# Fitting an antibody Fv to a β-sheet surface of HslJ

This site on heat shock protein HslJ from Aquimarina poses an awkward chemical problem. Its strands mix small serines and threonines with scattered hydrophobic side chains, and the neighbouring loops carry lysines. An antibody has to cover the nonpolar patches without paying too much to strip water from the polar groups between them.

Target sequence: MKYAGLFLISLLLFGNCNTMNAVNSNDTETVVQSKPKGTYLVTSLYGVDVSKHKLTLIFNPTKKTISGFAGCNSYSCEYNIEENSLTTGFPIGTKIYCEETSNIEKDFFKIFSEEKNQKLEGNILYLTNQNNQKILIAEKTS

Starting Fv: VH: EVQLQQSGAELVRPGALVKLSCKASGFDTNDAYFHWVKQRPEQGLEWIGWIFQVAEKEIYDPRFRGKASITADTSSNTAYLQLSSLTSEDAAVYYCATSEAPLLFVLEYWGQGTTLTVSA VL: DIQMTQSPSSLFASLGGKVTITCKASQDIEKLLAWFQHKPGKGPRLLIHYASNLHPGIPSRFSGSGSGRDYSFSISNLEPEDIATYYCLQAYNFRTFGGGTKLEIK

Predicted complex (target, then binder):
């Protein structure tokens, strides 16, 4: 009984958080916050270089989903970004066991259950925890 | 409109090797999985495996390891299925299928199929 | 290896009627199940994913349900274009198709 194979399908909600969180701000804020779009390859996960495993985060801001390859399995997850906060639903995906990558995949999916902030600097995506420690670093693919 | 165009029918002899192709158009294939599926009339549909182009990673059903090799060429949006050591059991229609985010694990779009005949 | 047992293997039904097809998995597949329509000379067509979600463009007379190991697929208000073979697919561990159900309308 391992894990996690649990998944939530978007039938429950379309994740319409963008209208609720982003648009209600009629403040005079001039800060433009960059938001990730497209495909990122993970280079660091909890401080470990994982570049060889080709973990991906594919941000689709229209559908509000992150999806990709987690080292063995494919996955999909709803997300929302409010200011710097990245919230993610429970990821769904395939459940193949790969001995070589099982620990990396477990750590990758742990990201989705943590409180985290996102920061996009050029082509580099950072996810940080509440202590401002970098828990994931990824680079945008061309 | 998403389209998958597969290569034409093949007639090969036992013991030979064949490479089938599947070209995608009508969407961004960088984030796509390509699947291959075998259909024999009496056997229904059998999933062979997939390749995820961005990661250049492939997974096979255990029954096809050693028989099938899946590759892709991202510059041409084409996936390939290579079948080796052909026998009469390999004679079938072969389909490619693909999906785009977020439905990466379903076979969303399908090609027209390629008929492979193996004759002695 | 997850086995999918699809029943029945063939069906006869009347126009305007309703049919139900079932698939049983050899283990819990957590709703990672899809349904496909396959007509001769063409590739299969995705109808339903995640057990119950209609794929865009599929008529609402197609429906799916189920959880755990047991899944059902129904077509109501049968039309002539529904003559096809139908397959379930589990995507939990690798991919396994059910044996198929050939639907004839008469």
């Amino acid at each position: 009984m391992k894990y996690a194979g649990l998944f939530l399908i978007s039938l429950l909600l379309f994740g319409n958080c963008n209208t609720m969180n982003a648009v209600n701000s009629n403040d005079t804020e001039t800060v433009v916050q960059s938001k990730p779009k497209g495909t990122y390859l993970v280079t660091s996960l909890y401080g470990v270089d994982v570049s060889k495993h080709k973990l991906t985060l594919i941000f689709n801001p229209t559908k509000k989903t992150i999806s990709g390859f987690a080292g063995c399995n494919s996955y999909s997850c709803e997300y929302n970004i409010e200011e710097n906060s990245l919230t993610t639903g429970f990821p769904i995906g395939t459940k193949i066991y790969c001995e070589e990558t099982s620990n990396i995949e477990k750590d990758f999916f742990k990201i989705f259950s943590e409180e985290k902030n996102q920061k996009l600097e050029g082509n580099i995506l950072y996810l940080t925890n509440q202590n401002n420690q970098k828990i994931l670093i990824a680079e945008k693919t061309s | 409109e998403v389209q998958l165009q597969q290569s034409g029918a093949e007639l090969v002899r036992p013991g030979a090797l064949v490479k089938l192709s599947c070209k995608a158009s009508g969407f961004d294939t960088n984030d796509a999985y390509f699947h291959w599926v075998k259909q024999r009339p009496e056997q229904g549909l059998e999933w062979i495996g997939w390749i995820f182009q961005v990661a250049e990673k492939e997974i096979y059903d255990p029954r096809f390891r050693g028989k099938a090799s899946i590759t892709a060429d991202t510059s041409s949006n084409t996936a390939y299925l290579q079948l080796s050591s052909l026998t009469s059991e390999d004679a079938a229609v072969y389909y490619c299928a693909t999906s785009e985010a977020p439905l990466l694990f379903v076979l969303e779009y399908w090609g027209q199929g390629t008929t492979l005949t193996v004759s002695a | 290896d997850i086995q999918m047992t699809q029943s029945p293997s063939s069906l006869f039904a009347s126009l305007g009627g309703k049919v139900t097809i079932t698939c049983k998995a050899s283990q819990d597949i957590e709703k990672l199940l899809a349904w496909f329509q396959h007509k001769p000379g063409k590739g299969p067509r995705l109808l339903i994913h995640y057990a119950s979600n209609l794929h865009p463009g599929i008529p609402s007379r197609f429906s799916g349900s189920g959880s755990g190991r047991d899944y059902s697929f129904s077509i109501s208000n049968l039309e002539p274009e529904d003559i096809a073979t139908y397959y379930c697919l589990q995507a939990y561990n690798f991919r396994t198709f059910g044996g198929g159900t050939k639907l004839e309308i008469k």

Residues are numbered sequentially along each chain, not by an antibody scheme. Every structure and outcome here reflects a computed view of the interface, not a laboratory measurement. Each candidate was compared with the parent sequence, meaning the best design at that point.

## 1. Light-chain Phe94→Leu

This substitution was predicted to impair binding and was dropped. The phenylalanine had rested against target Ile96, whereas the leucine variant could not be placed reliably. The broad ring may cover that isoleucine better, though no dependable structure showed this.

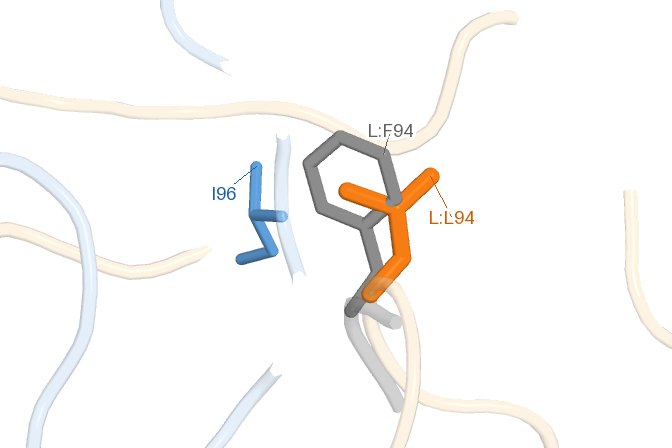
Light-chain Phe94→Leu beside target Ile96, with the old side chain gray, the new one orange and the target blue. These views use one predicted model apiece and draw its polar contacts as dashes; the discussion ignores those that don't recur across predictions.

## 2. Heavy-chain Pro102→Glu

Glutamate here was predicted to impair binding severely, so proline stayed. In CDR-H3, Pro102 had touched target Lys63 and Thr65 and made a backbone hydrogen bond to target Ser76. The variant's pose was uncertain, but losing the ring may have loosened the loop.

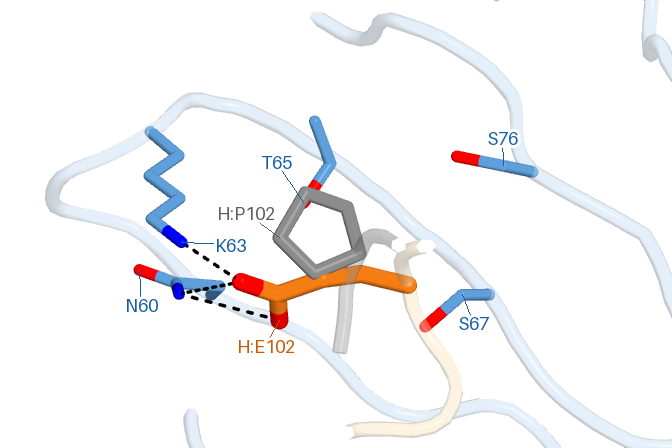
Heavy-chain Pro102→Glu near target Lys63, Thr65 and Ser76.

## 3. Light-chain Leu32→Phe

The prediction was for greatly impaired binding, and the parent sequence stood. This CDR-L1 leucine had only grazed target Gly93 and Lys95. No trustworthy pose emerged with phenylalanine, so crowding by the larger ring remained a guess.

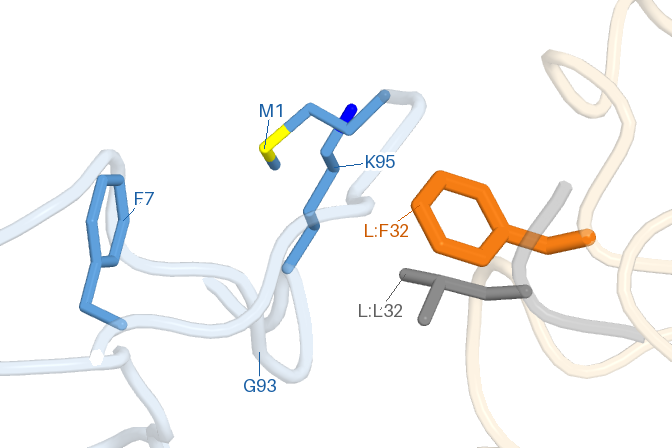
Light-chain Leu32→Phe with target Gly93 and Lys95.

## 4. Heavy-chain Asp31→Leu

Leucine was predicted to improve binding greatly, and this candidate became the parent sequence. The CDR-H1 aspartate had hydrogen-bonded to target Thr39 and touched target Ile58. Leucine instead lay against Thr39, while heavy-chain Val54 gained contact with target Lys54. One plausible reading is that the hydrogen bond had not repaid the cost of partly desolvating a carboxylate.

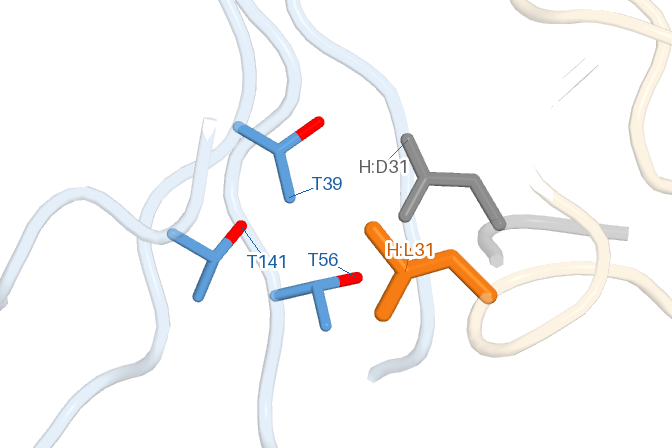
Heavy-chain Asp31→Leu near target Thr39, Thr56 and Thr141, with the old binder overlaid on the new pose.

## 5. Heavy-chain Pro102→Glu

On the Leu31 background, this substitution was again predicted to impair binding severely and was discarded. Glutamate kept proline's contacts with target Lys63 and Thr65, adding a salt bridge to Lys63 and a backbone hydrogen bond to target Ser76. Elsewhere, heavy-chain Ala101 gained a backbone hydrogen bond to target Ser67, and heavy-chain Val54 left target Lys54. The new polar bonds apparently could not replace proline's hold on the loop's shape.

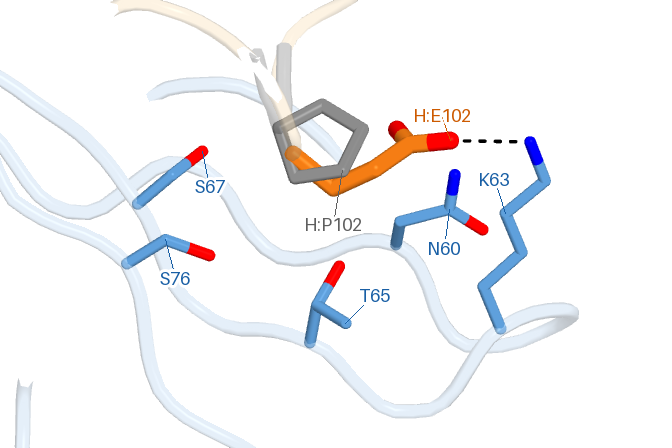
Heavy-chain Pro102→Glu among target Lys63, Thr65, Ser67 and Ser76.

## 6. Heavy-chain Phe34→Ile

Binding was predicted to improve, and Ile34 was carried forward. Neither side chain made lasting contact with the target. Neighbouring heavy-chain Tyr33 gained a hydrogen bond to the backbone of target Ser74, while heavy-chain Leu31 and Ile59 lost contact with target Thr39 and Ile96, respectively. The benefit was probably indirect, perhaps through the way CDR-H1 sat on its own domain.

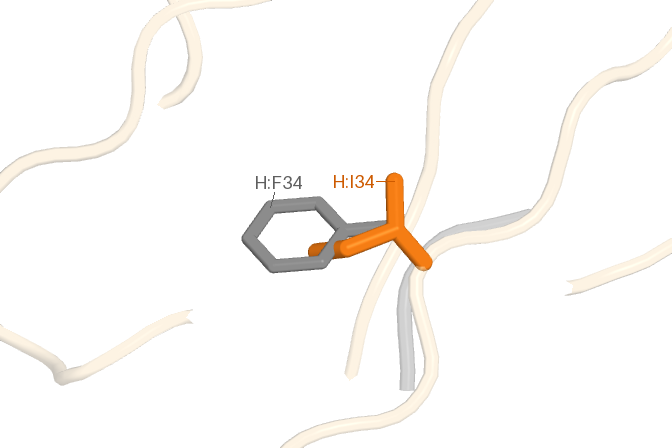
Heavy-chain Phe34→Ile, with no target residue near enough to draw.

## 7. Heavy-chain Tyr33→Phe

Removing the hydroxyl was predicted to improve binding, so Phe33 joined the parent sequence. The ring stayed against target Phe69 and Ser74, but the hydrogen bond to the Ser74 backbone disappeared. Heavy-chain Phe105 also reached target Tyr75. The ring seemed to be the useful part, and the hydroxyl may have cost more to bury than its bond returned.

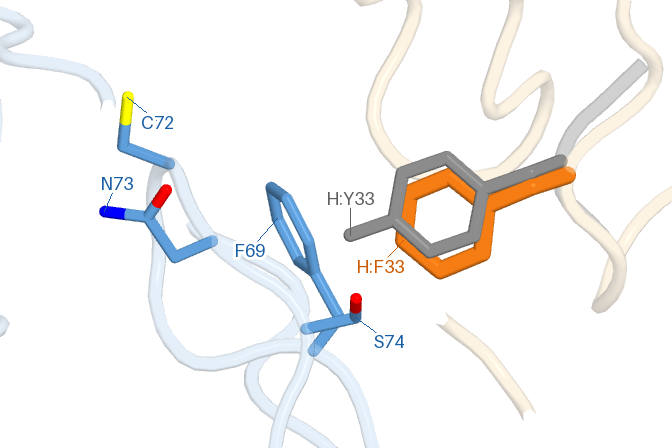
Heavy-chain Tyr33→Phe beside target Phe69 and Ser74.

## 8. Heavy-chain Phe52→Trp

Tryptophan was predicted to impair binding sharply and was not kept. It preserved this CDR-H2 position's contact with target Phe69 and added target Thr56, but heavy-chain Phe105 lost target Tyr75 and Thr94. Accommodating the larger indole may have disturbed the fit further along the interface.

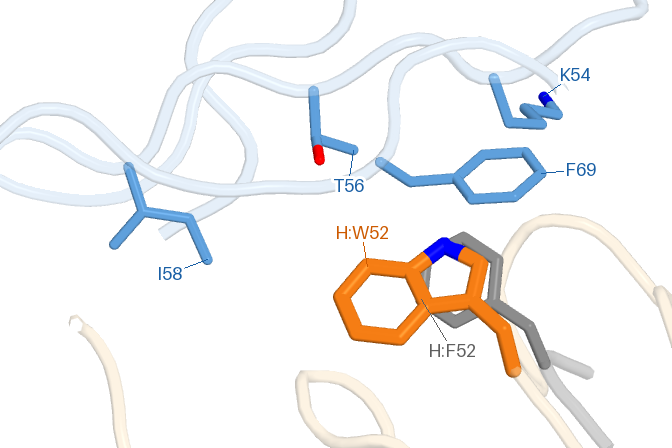
Heavy-chain Phe52→Trp near target Thr56 and Phe69.

## 9. Heavy-chain Ala101→Pro

Predicted binding was essentially unchanged, and alanine remained. Both residues lay against target Ile58, suggesting that this CDR-H3 position accepted either compact nonpolar side chain.

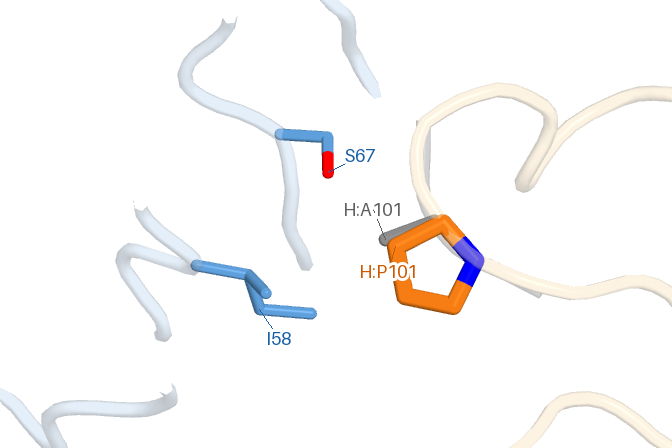
Heavy-chain Ala101→Pro with target Ile58 and Ser67.

## 10. Heavy-chain Pro102→Asp

This candidate was predicted to impair binding severely and was set aside. Aspartate turned the contact with target Lys63 into a salt bridge, still touched Thr65, and made backbone hydrogen bonds to target Ser67 as well as Ser76.

However, the pose shifted. Heavy-chain Trp50 gained target Phe69, and heavy-chain Phe52 gained target Thr56 and Ile58, while heavy-chain Phe33, Val54 and Phe105 lost target Phe69, Lys54 and Tyr75, respectively. As with glutamate, charge pairing seemed a poor trade for proline's geometry.

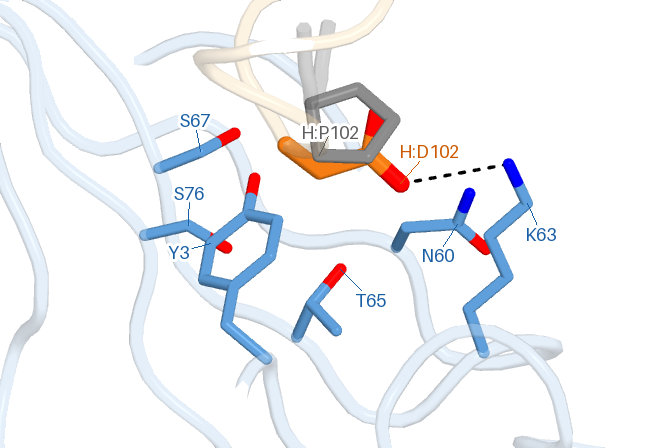
Heavy-chain Pro102→Asp among target Lys63, Thr65, Ser67 and Ser76.

## 11. Heavy-chain Asn30→Lys

Lysine made no appreciable difference to predicted binding and was not adopted. Neither residue engaged the target steadily from this CDR-H1 position. Heavy-chain Phe105 lost target Tyr75 here too, so that loss alone was unlikely to explain the large penalties in other candidates.

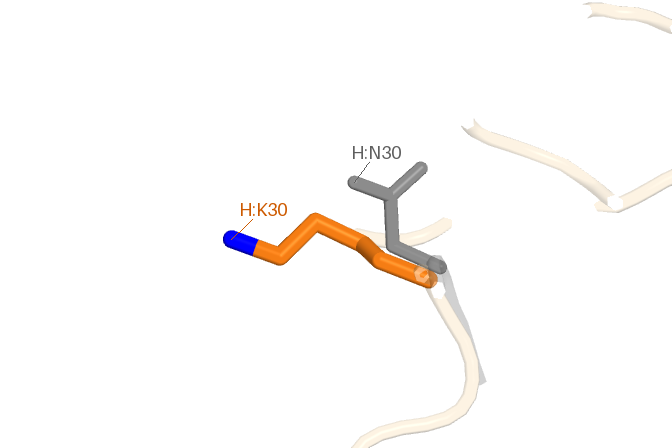
Heavy-chain Asn30→Lys, with no target residue within drawing range.

## 12. Heavy-chain Ala55→Val

Valine was predicted to impair binding greatly, leaving alanine in place. The CDR-H2 alanine had touched target Lys54 and Phe69, but valine retained only Lys54. Heavy-chain Val54, Ala101 and Phe105 also lost target Lys54, Ile58 and Tyr75, respectively. A β-branched side chain probably did not fit where a methyl group had allowed close approach.

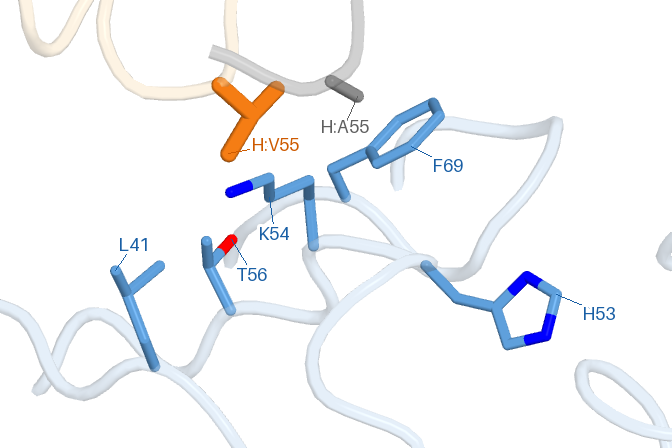
Heavy-chain Ala55→Val near target Lys54, Thr56 and Phe69.

## 13. Heavy-chain Trp50→Gln

Binding was predicted to stay about the same, and the parent sequence was retained. The CDR-H2 tryptophan had only brushed target Phe69, Cys72 and Ile96, and glutamine just skimmed Cys72. Heavy-chain Lys57 and Ile59 gained target Cys98, Ile59 also reached target Ile96, and heavy-chain Phe105 lost target Thr94. Either the indole contributed little or its neighbours compensated.

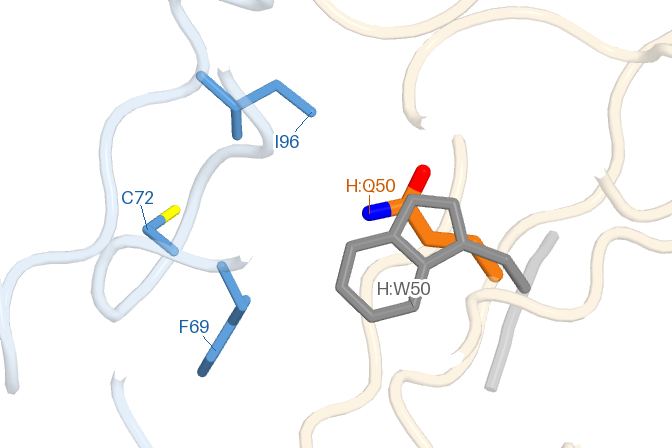
Heavy-chain Trp50→Gln with target Phe69, Cys72 and Ile96.

## 14. Heavy-chain Leu104→Phe

The aromatic replacement was predicted to impair binding and was rejected. Leucine in CDR-H3 had lain over target Ser67 and Gly68. Phenylalanine kept those contacts and added target Ile58 and Ser74, while heavy-chain Ile59 gained target Ile96. These gains did not explain the outcome, although a rigid ring might suit this stretch of strand less well.

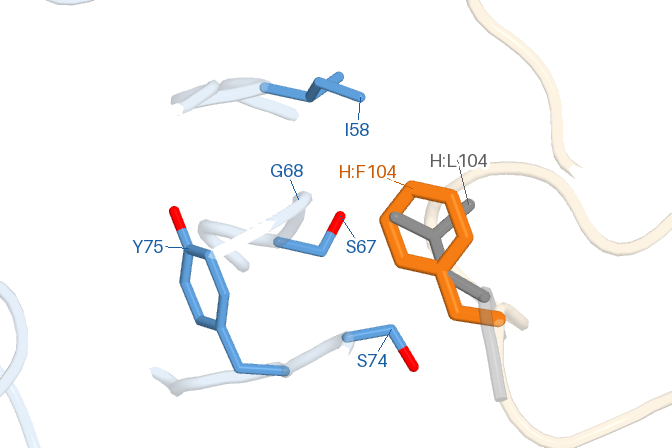
Heavy-chain Leu104→Phe near target Ile58, Ser67, Gly68 and Ser74.

## 15. Heavy-chain Pro102→Ile

Severely impaired binding was predicted, and proline was kept. Isoleucine gave up the interactions with target Lys63, Thr65 and Ser76 and scarcely reached target Ser67. The pose moved: heavy-chain Phe52 gained target Thr56 and Ile58, heavy-chain Phe33 left target Phe69, and heavy-chain Val54 and Ala55 left target Lys54. Since a hydrophobic replacement also fared badly, proline's shape and backbone restraint offered a better explanation than charge alone.

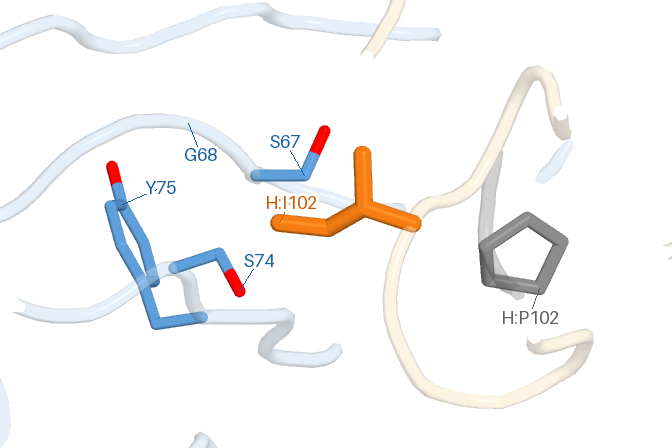
Heavy-chain Pro102→Ile near target Ser67, Gly68, Ser74 and Tyr75, with the old binder overlaid on the new pose.

## 16. Light-chain Tyr92→Trp

This substitution left predicted binding about level and was not carried forward. Both CDR-L3 aromatics lay along target Lys95 and kept a backbone-to-backbone hydrogen bond with it, an interaction that needs no particular side chain. Light-chain Glu30 gained a salt bridge to the same lysine without evident benefit.

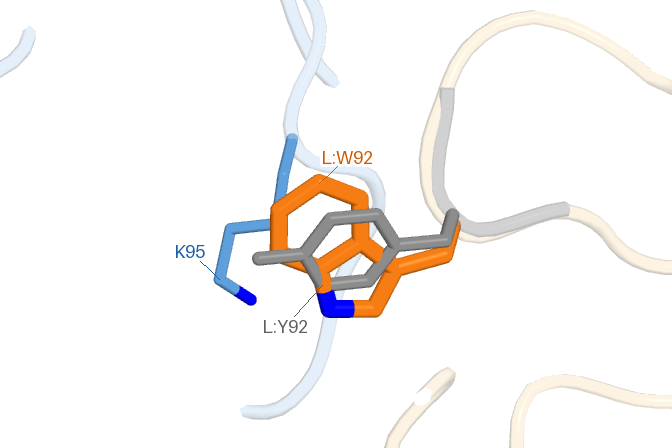
Light-chain Tyr92→Trp beside target Lys95.

## The final design and what the predictions favor

The best design carried heavy-chain Asp31→Leu + Tyr33→Phe + Phe34→Ile. It was predicted to bind far better than the starting Fv, with a confidently modelled interface.

Final Fv: VH: EVQLQQSGAELVRPGALVKLSCKASGFDTNLAFIHWVKQRPEQGLEWIGWIFQVAEKEIYDPRFRGKASITADTSSNTAYLQLSSLTSEDAAVYYCATSEAPLLFVLEYWGQGTTLTVSA VL: DIQMTQSPSSLFASLGGKVTITCKASQDIEKLLAWFQHKPGKGPRLLIHYASNLHPGIPSRFSGSGSGRDYSFSISNLEPEDIATYYCLQAYNFRTFGGGTKLEIK

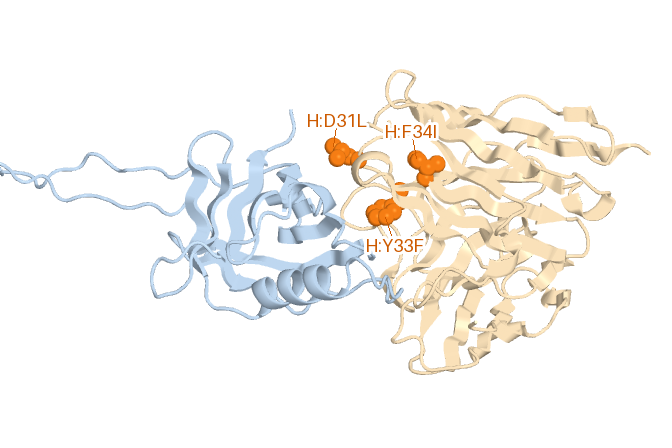
The final complex, with the target pale blue, the binder pale orange and the side chains that differ from the start as orange spheres.

The predictions favor closely fitted, mostly nonpolar side chains. Target Phe69 is best surrounded by phenyl rings at heavy-chain 33 and 52 and a small alanine at 55, with heavy-chain Lys57 alongside, pairing with target Glu100. In CDR-H1, leucine is preferred to aspartate at 31 and isoleucine to phenylalanine at 34, although neither steadily touches the target in the final model.

In the heavy-chain CDR-H3, the favored arrangement has Pro102 against target Lys63 and Thr65 and Leu104 over target Ser67 and Gly68. Heavy-chain Phe105, which was never varied, spans target Ser74, Tyr75 and the Ile92–Thr94 loop. Light-chain Leu32 suits target Gly93, light-chain Tyr92 or Trp92 suits target Lys95, and light-chain Phe94 suits target Ile96.

The predictions argue against replacing heavy-chain Pro102, trimming light-chain Phe94 to leucine, or adding bulk at heavy-chain 52, 55 and 104 or light-chain 32. On this surface, an extra contact or salt bridge is not by itself a sign of better predicted binding.